Client: The target is a FaeA-like protein, with this sequence: MGEDSKPGPTPRVSDDEIIDLFRDTDDPVLSTAEVAEQVPLKRRATYNRLRSLADEGRLESKQIGGRNTVWWLAESEKLQPQSFVE

The starting binder is an antibody Fv: VH: QVQLQESGPGLVKPSETLSLTCTVSGYSISGGYAWGWIRQPPGKGLEWIGSINRSRSTYYNPSLKTRVTISVDTSKNQFSLKLSSVTAADTAVYYCARLNRGLGLGRRRGEKPTDIWGQGTMVTVSS VL: QSALTQPPSASGSPGQSVTISCTGTSSDDEEWKFISWYQQHPGKAPKLMIYEVSKRASGVPDRFSGSKSGNTASLTVSGLQAEDEADYYCSSRLFLDTYVFGGGTKLTVL

Where does it sit?

Consultant: It covers an acidic helix carrying target E17, D20 and D24, the loop after it, and a second stretch from Q38 to K42, with target R12 nearby. Numbering is sequential along each chain, not an antibody scheme. All contacts and outcomes here are computed from predicted structures of the interface, not measured.

Client: What do heavy-chain R54Y and R107Q do?

Consultant: They are expected to reduce affinity, though the variant cannot be placed reliably. Heavy-chain R54 starts with salt bridges to target D24 and D26, plus hydrogen bonds to the nearby backbone, whereas R107 has no stable partner. Losing R54 is therefore the likelier cause. The start remains the working design.

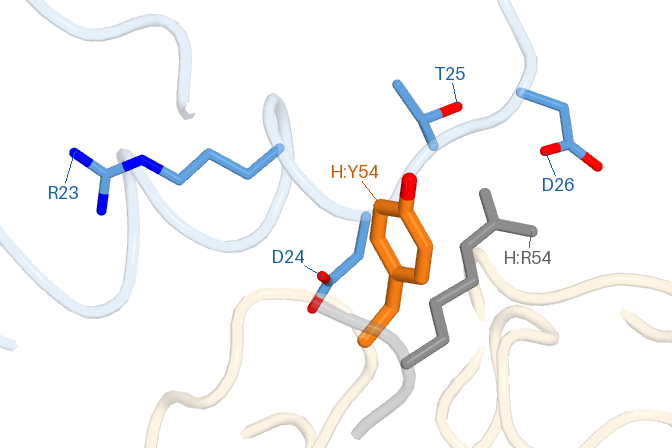
Heavy-chain R54Y beside target R23 to D26, with the old side chain gray, the new one orange and target residues blue. Only one of the repeated predictions is pictured each time, with dashes for its possible hydrogen bonds; some don't hold up in repeat predictions, and the text doesn't count them.

Client: And light-chain L94S with F95V?

Consultant: Predicted affinity is about the same, so neither is kept. The phenylalanine lies against target V13, E17 and Q38 to P40, while valine only grazes E17. Light-chain position 94 stays peripheral. A new hydrogen bond from light-chain K33 to the target L41 backbone may offset the lost packing.

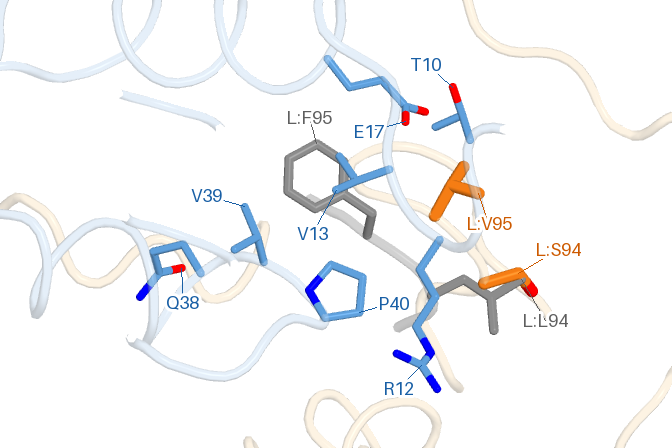
Light-chain F95V and L94S with target R12, V13, E17 and Q38 to P40.

Client: What about heavy-chain R101S, G104Y and G106A?

Consultant: Affinity is expected to hold steady, and the working design stays. Heavy-chain position 101 loses its salt bridge to target D24, neither the tyrosine nor the alanine finds a lasting contact, and the binder shifts. That bridge appears dispensable here.

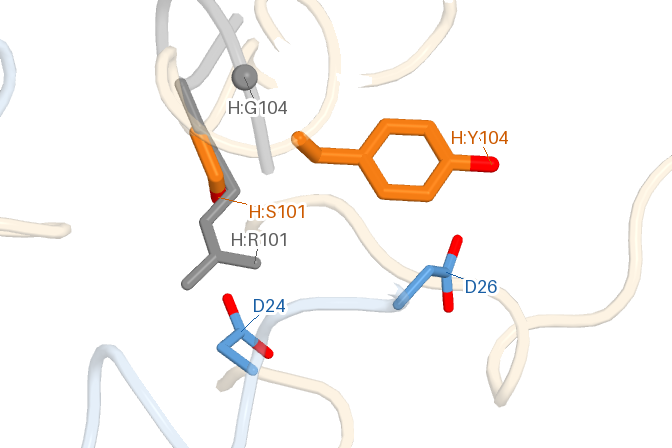
Heavy-chain G104Y and R101S near target D24 and D26, with the old binder overlaid on the new pose.

Client: How do heavy-chain L105Y and light-chain R93Q fare?

Consultant: This pair is expected to reduce affinity and is dropped. Both original residues engage target Q38, the leucine by packing and the arginine by hydrogen bonds to its side chain and backbone. Disturbing them may be costly, but the new pose is too uncertain to say.

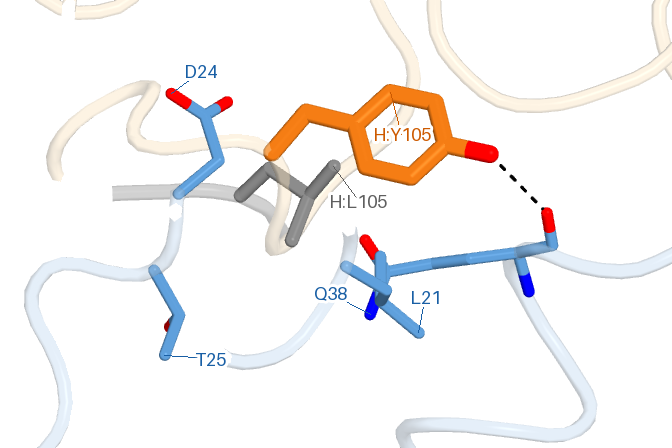
Heavy-chain L105Y with target L21, D24, T25 and Q38.

Client: What happens with light-chain E30V and F95I?

Consultant: Little change in affinity is predicted, and neither carries forward. Valine keeps the glutamate's packing against target P40, L41 and K42 and adds R12. Isoleucine retains only target E17 from the phenylalanine's broad footprint, so a gain and a loss may cancel.

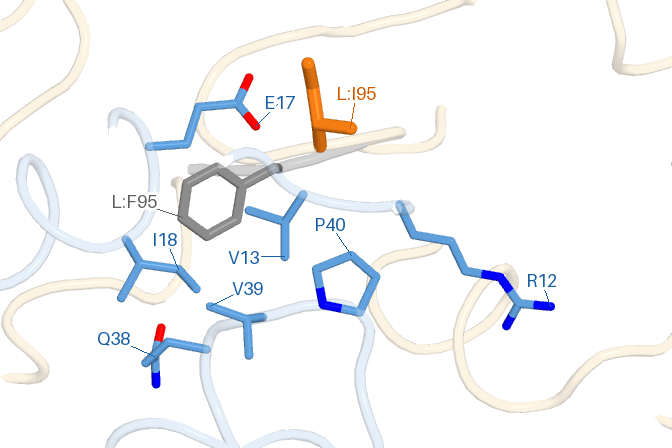
Light-chain F95I with target V13, E17 and Q38 to P40.

Client: And heavy-chain G106R with light-chain D97S?

Consultant: Together they are expected to enhance affinity, and both enter the working design. Light-chain D97 sits near target D20 and D24, like charge against like. Serine makes no stable contact, so relief of repulsion is a plausible explanation. Heavy-chain position 106 only skims target D26 before and after, though a positive charge may suit this acidic surface. Meanwhile, heavy-chain S55 gains contacts with target R23 and D24, and heavy-chain N53 loses its bond to target D20.

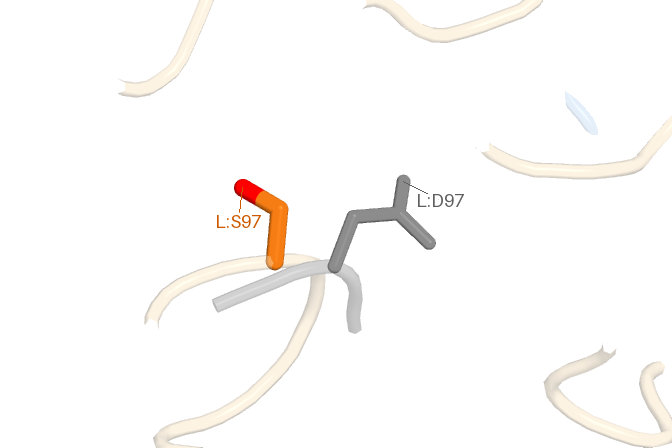
Light-chain D97S, with no target residue near enough to draw.

Client: What follows from heavy-chain R101P and L105E?

Consultant: Expected affinity is essentially unchanged, so the working design stands. Proline gives up the salt bridge to target D24, again without evident net cost. The glutamate's backbone hydrogen-bonds to target D27, but its side chain brings a like charge close, perhaps cancelling the benefit.

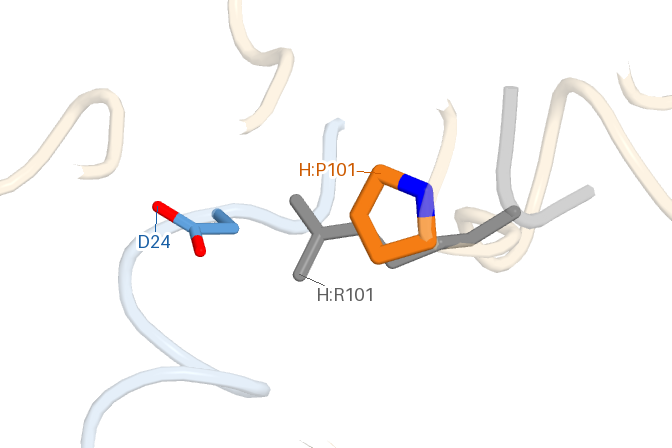
Heavy-chain R101P beside target D24.

Client: How about heavy-chain N53H, S55L and S57T?

Consultant: These are expected to reduce affinity and are set aside. Histidine still bonds to target D24, but leucine loses the serine's contacts with target R23 and D24, and threonine loses the bond to D20. As the pose moves, heavy-chain R54 trades its target D26 bridge and backbone bonds for a D24 bridge. Small serines may let this loop sit closer.

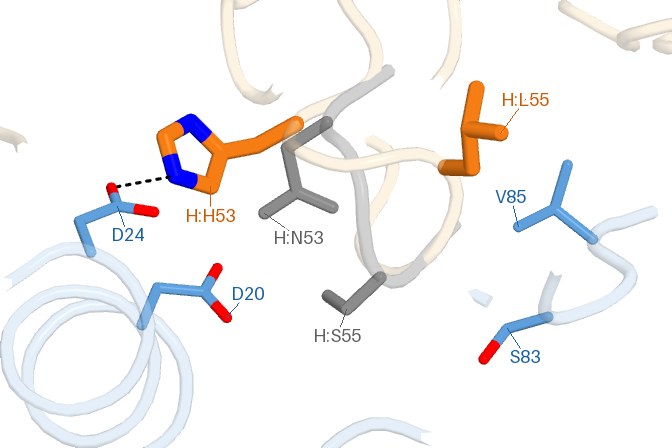
Heavy-chain S55L and N53H with target D20, D24, S83 and V85, the old binder overlaid on the new pose.

Client: And heavy-chain R56Q with light-chain K33L and F34R?

Consultant: Reduced affinity is the prediction, so none is kept. Light-chain K33 donates hydrogen bonds to the target backbone at A36, V39 and L41, which a leucine side chain cannot do. Arginine replaces the phenylalanine's packing along target Q38 to P40 with E37 contacts, and glutamine scarcely reaches target Q82. The binder also shifts, breaking the bridge between light-chain D28 and target R12, so several losses may contribute.

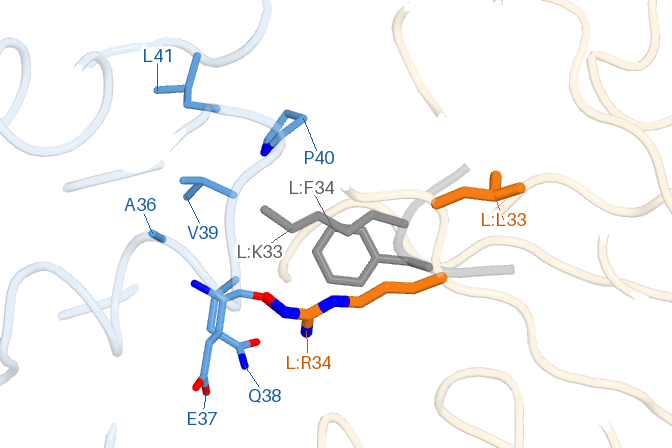
Light-chain F34R and K33L along target A36 to L41.

Client: What do heavy-chain S57Y and light-chain F95K give?

Consultant: The trial is expected to reduce affinity, leaving the working design as it is. Tyrosine exchanges a hydrogen bond to target D20 for packing against D16, D20 and Q82. Lysine keeps only target E17 from a largely nonpolar patch. Valine and isoleucine also shed packing there in neutral trials, so the charge or the lost serine may matter more.

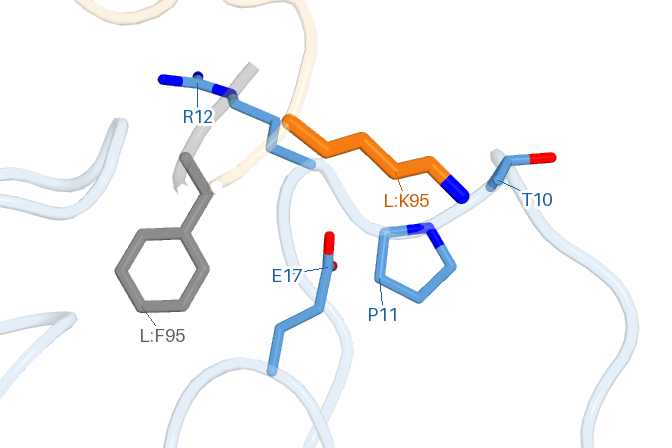
Light-chain F95K with target T10 to R12 and E17, the old binder overlaid on the new pose.

Client: What about light-chain E30V with L96Y?

Consultant: This combination is expected to enhance affinity and becomes the working design. Where leucine touches only target E17, tyrosine spans E17, D20 and L21, hydrogen-bonds to D24, and bonds to E17 through its backbone. A ring with a polar tip suits such a mixed surface. Valine again adds target R12. Its earlier trial is neutral, which points toward the tyrosine, but neither mutation is tested alone.

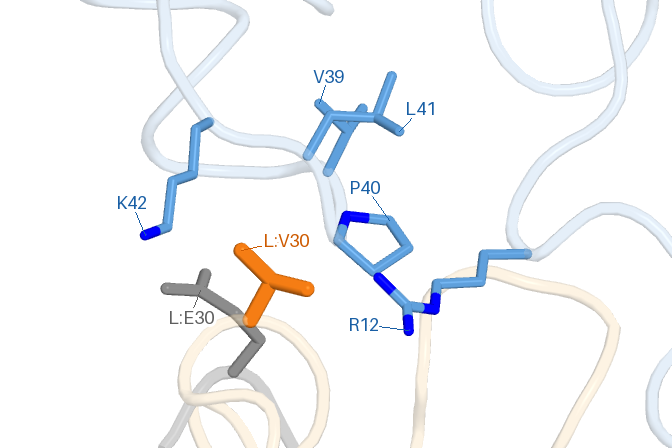
Light-chain E30V with target R12 and V39 to K42.

Client: And heavy-chain L105F with light-chain D28K?

Consultant: They are expected to reduce affinity and are not adopted. The charge reversal removes a salt bridge to target R12, and light-chain V30 loses its packing against target R12, P40 and L41. Heavy-chain position 105 is marginal with either side chain, making the lysine the likelier cause.

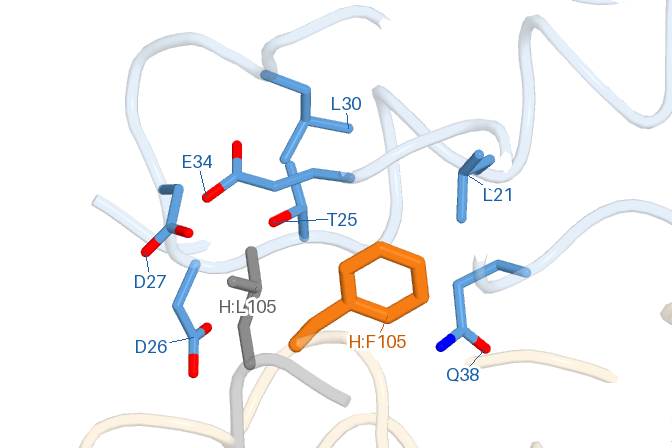
Heavy-chain L105F near target T25 to D27, E34 and Q38.

Client: How do light-chain E31R and Y96L compare?

Consultant: A large reduction in affinity is expected, so both are discarded. Light-chain E31's salt bridge to target R12 disappears, and arginine would tend to repel that residue. Leucine still packs but lacks the tyrosine's hydrogen bonds. The pose changes, and light-chain V30 loses most of its contacts. Either mutation could contribute.

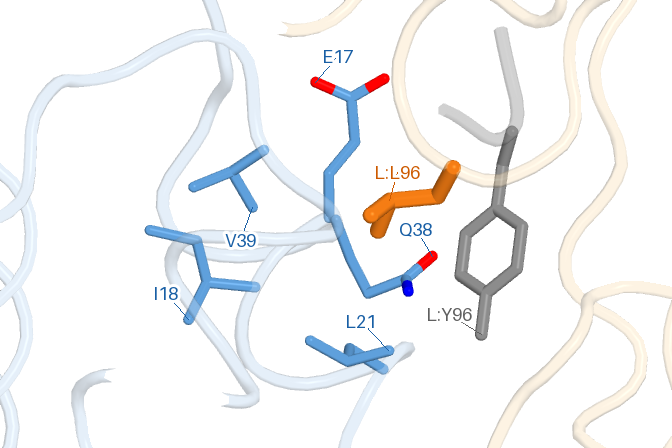
Light-chain Y96L with target E17, L21 and Q38, the old binder overlaid on the new pose.

Client: What happens with light-chain S26K and D28W?

Consultant: These are expected to reduce affinity, and the working design stays. Light-chain position 26 has no stable partner either way. Tryptophan loses the aspartate's bridge to target R12, and light-chain V30 loosens again. With both lysine and tryptophan showing this pattern, the missing acid probably matters.

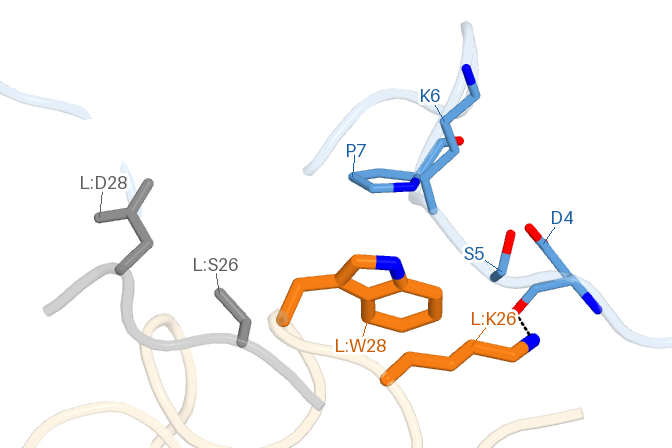
Light-chain D28W and S26K near target D4 to P7, the old binder overlaid on the new pose.

Client: And heavy-chain R54Q with Y59F?

Consultant: The pair is expected to reduce affinity sharply and is rejected. Glutamine loses the arginine's bridge to target D26 and its bonds to the D24 and T25 backbone. Phenylalanine still rests against target E17 but lacks the hydroxyl that bonds to D20. The binder moves, and heavy-chain N53 and S55 lose contacts too, suggesting an interdependent polar network.

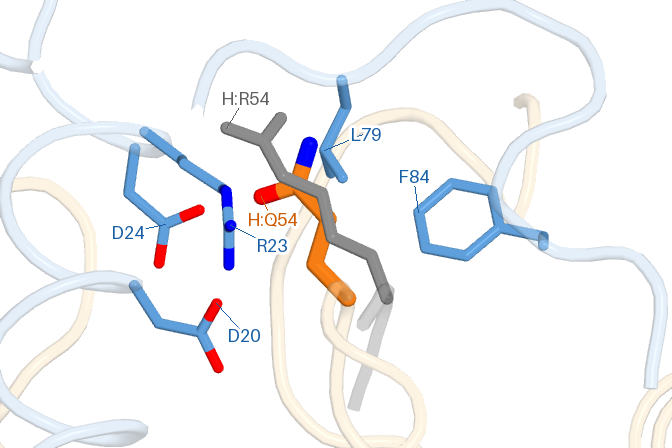
Heavy-chain R54Q with target D20, R23 and D24, the old binder overlaid on the new pose.

Client: What do heavy-chain N53L, G102R and L103M do?

Consultant: They are expected to enhance affinity, and all join the working design. Leucine trades contacts with target D24 for packing against D20. Arginine preserves the glycine's backbone bond to target Q38. Flexible methionine adds target T25 to the packing against L21 and Q38, though a backbone bond is lost. Elsewhere, heavy-chain R101 bonds to the target Q38 backbone, and heavy-chain R107 bridges to target E37. The gain may be partly indirect, and no single mutation can be credited.

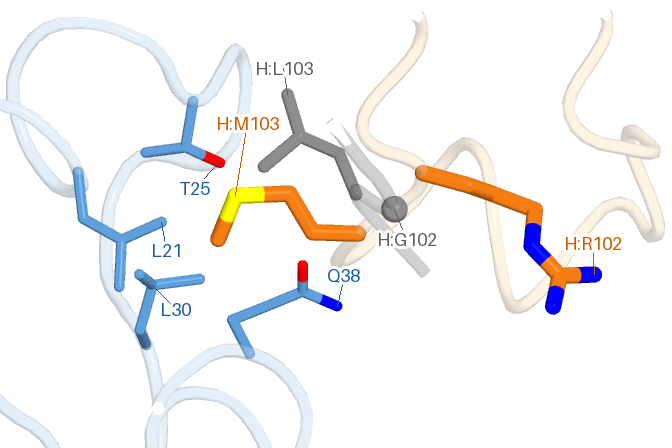
Heavy-chain L103M and G102R with target L21, T25, L30 and Q38.

Client: Which design comes out best overall?

Consultant: This one: VH: QVQLQESGPGLVKPSETLSLTCTVSGYSISGGYAWGWIRQPPGKGLEWIGSILRSRSTYYNPSLKTRVTISVDTSKNQFSLKLSSVTAADTAVYYCARLNRRMGLRRRRGEKPTDIWGQGTMVTVSS VL: QSALTQPPSASGSPGQSVTISCTGTSSDDVEWKFISWYQQHPGKAPKLMIYEVSKRASGVPDRFSGSKSGNTASLTVSGLQAEDEADYYCSSRLFYSTYVFGGGTKLTVL

It carries heavy-chain N53L, G102R, L103M and G106R with light-chain E30V, L96Y and D97S. Together they are expected to enhance affinity greatly over the start, with moderate confidence in the modelled interface.

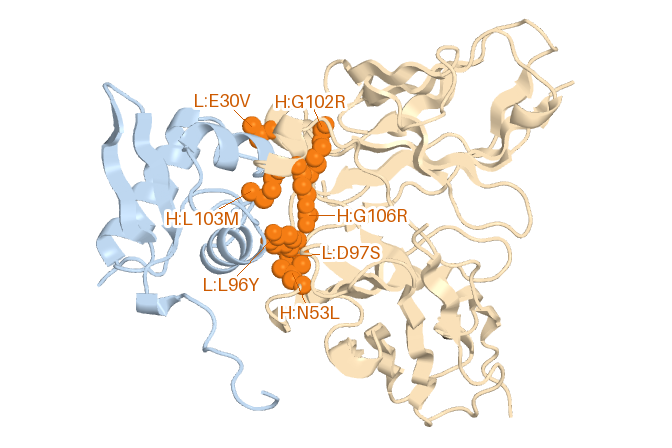
The whole final complex, with the target pale blue, the binder pale orange and side chains that differ from the start as orange spheres.

Client: So what does this target want from a binder?

Consultant: The predictions favor matching charge locally. Target D20, D24 and D26 suit arginine at heavy-chain 54, small serines at 55 and 57, and tyrosine at 59. Heavy-chain R107 and R108 meet further target acids at E37, D27 and E34. Target R12 instead wants acids at light-chain 28 and 31, while the backbone around target V39 suits a donor such as light-chain K33.

For packing, they favor light-chain Y96 and heavy-chain M103 around target L21, light-chain F34 against target Q38, and light-chain V30 beside target P40. Light-chain F95 covers a broad patch, although smaller nonpolar residues seem tolerated.

They disfavor an acid at light-chain 97, positive charges facing target R12, and bulkier replacements for the heavy-chain serines near target D20. Because the mutations come in groups, each of these preferences remains an inference.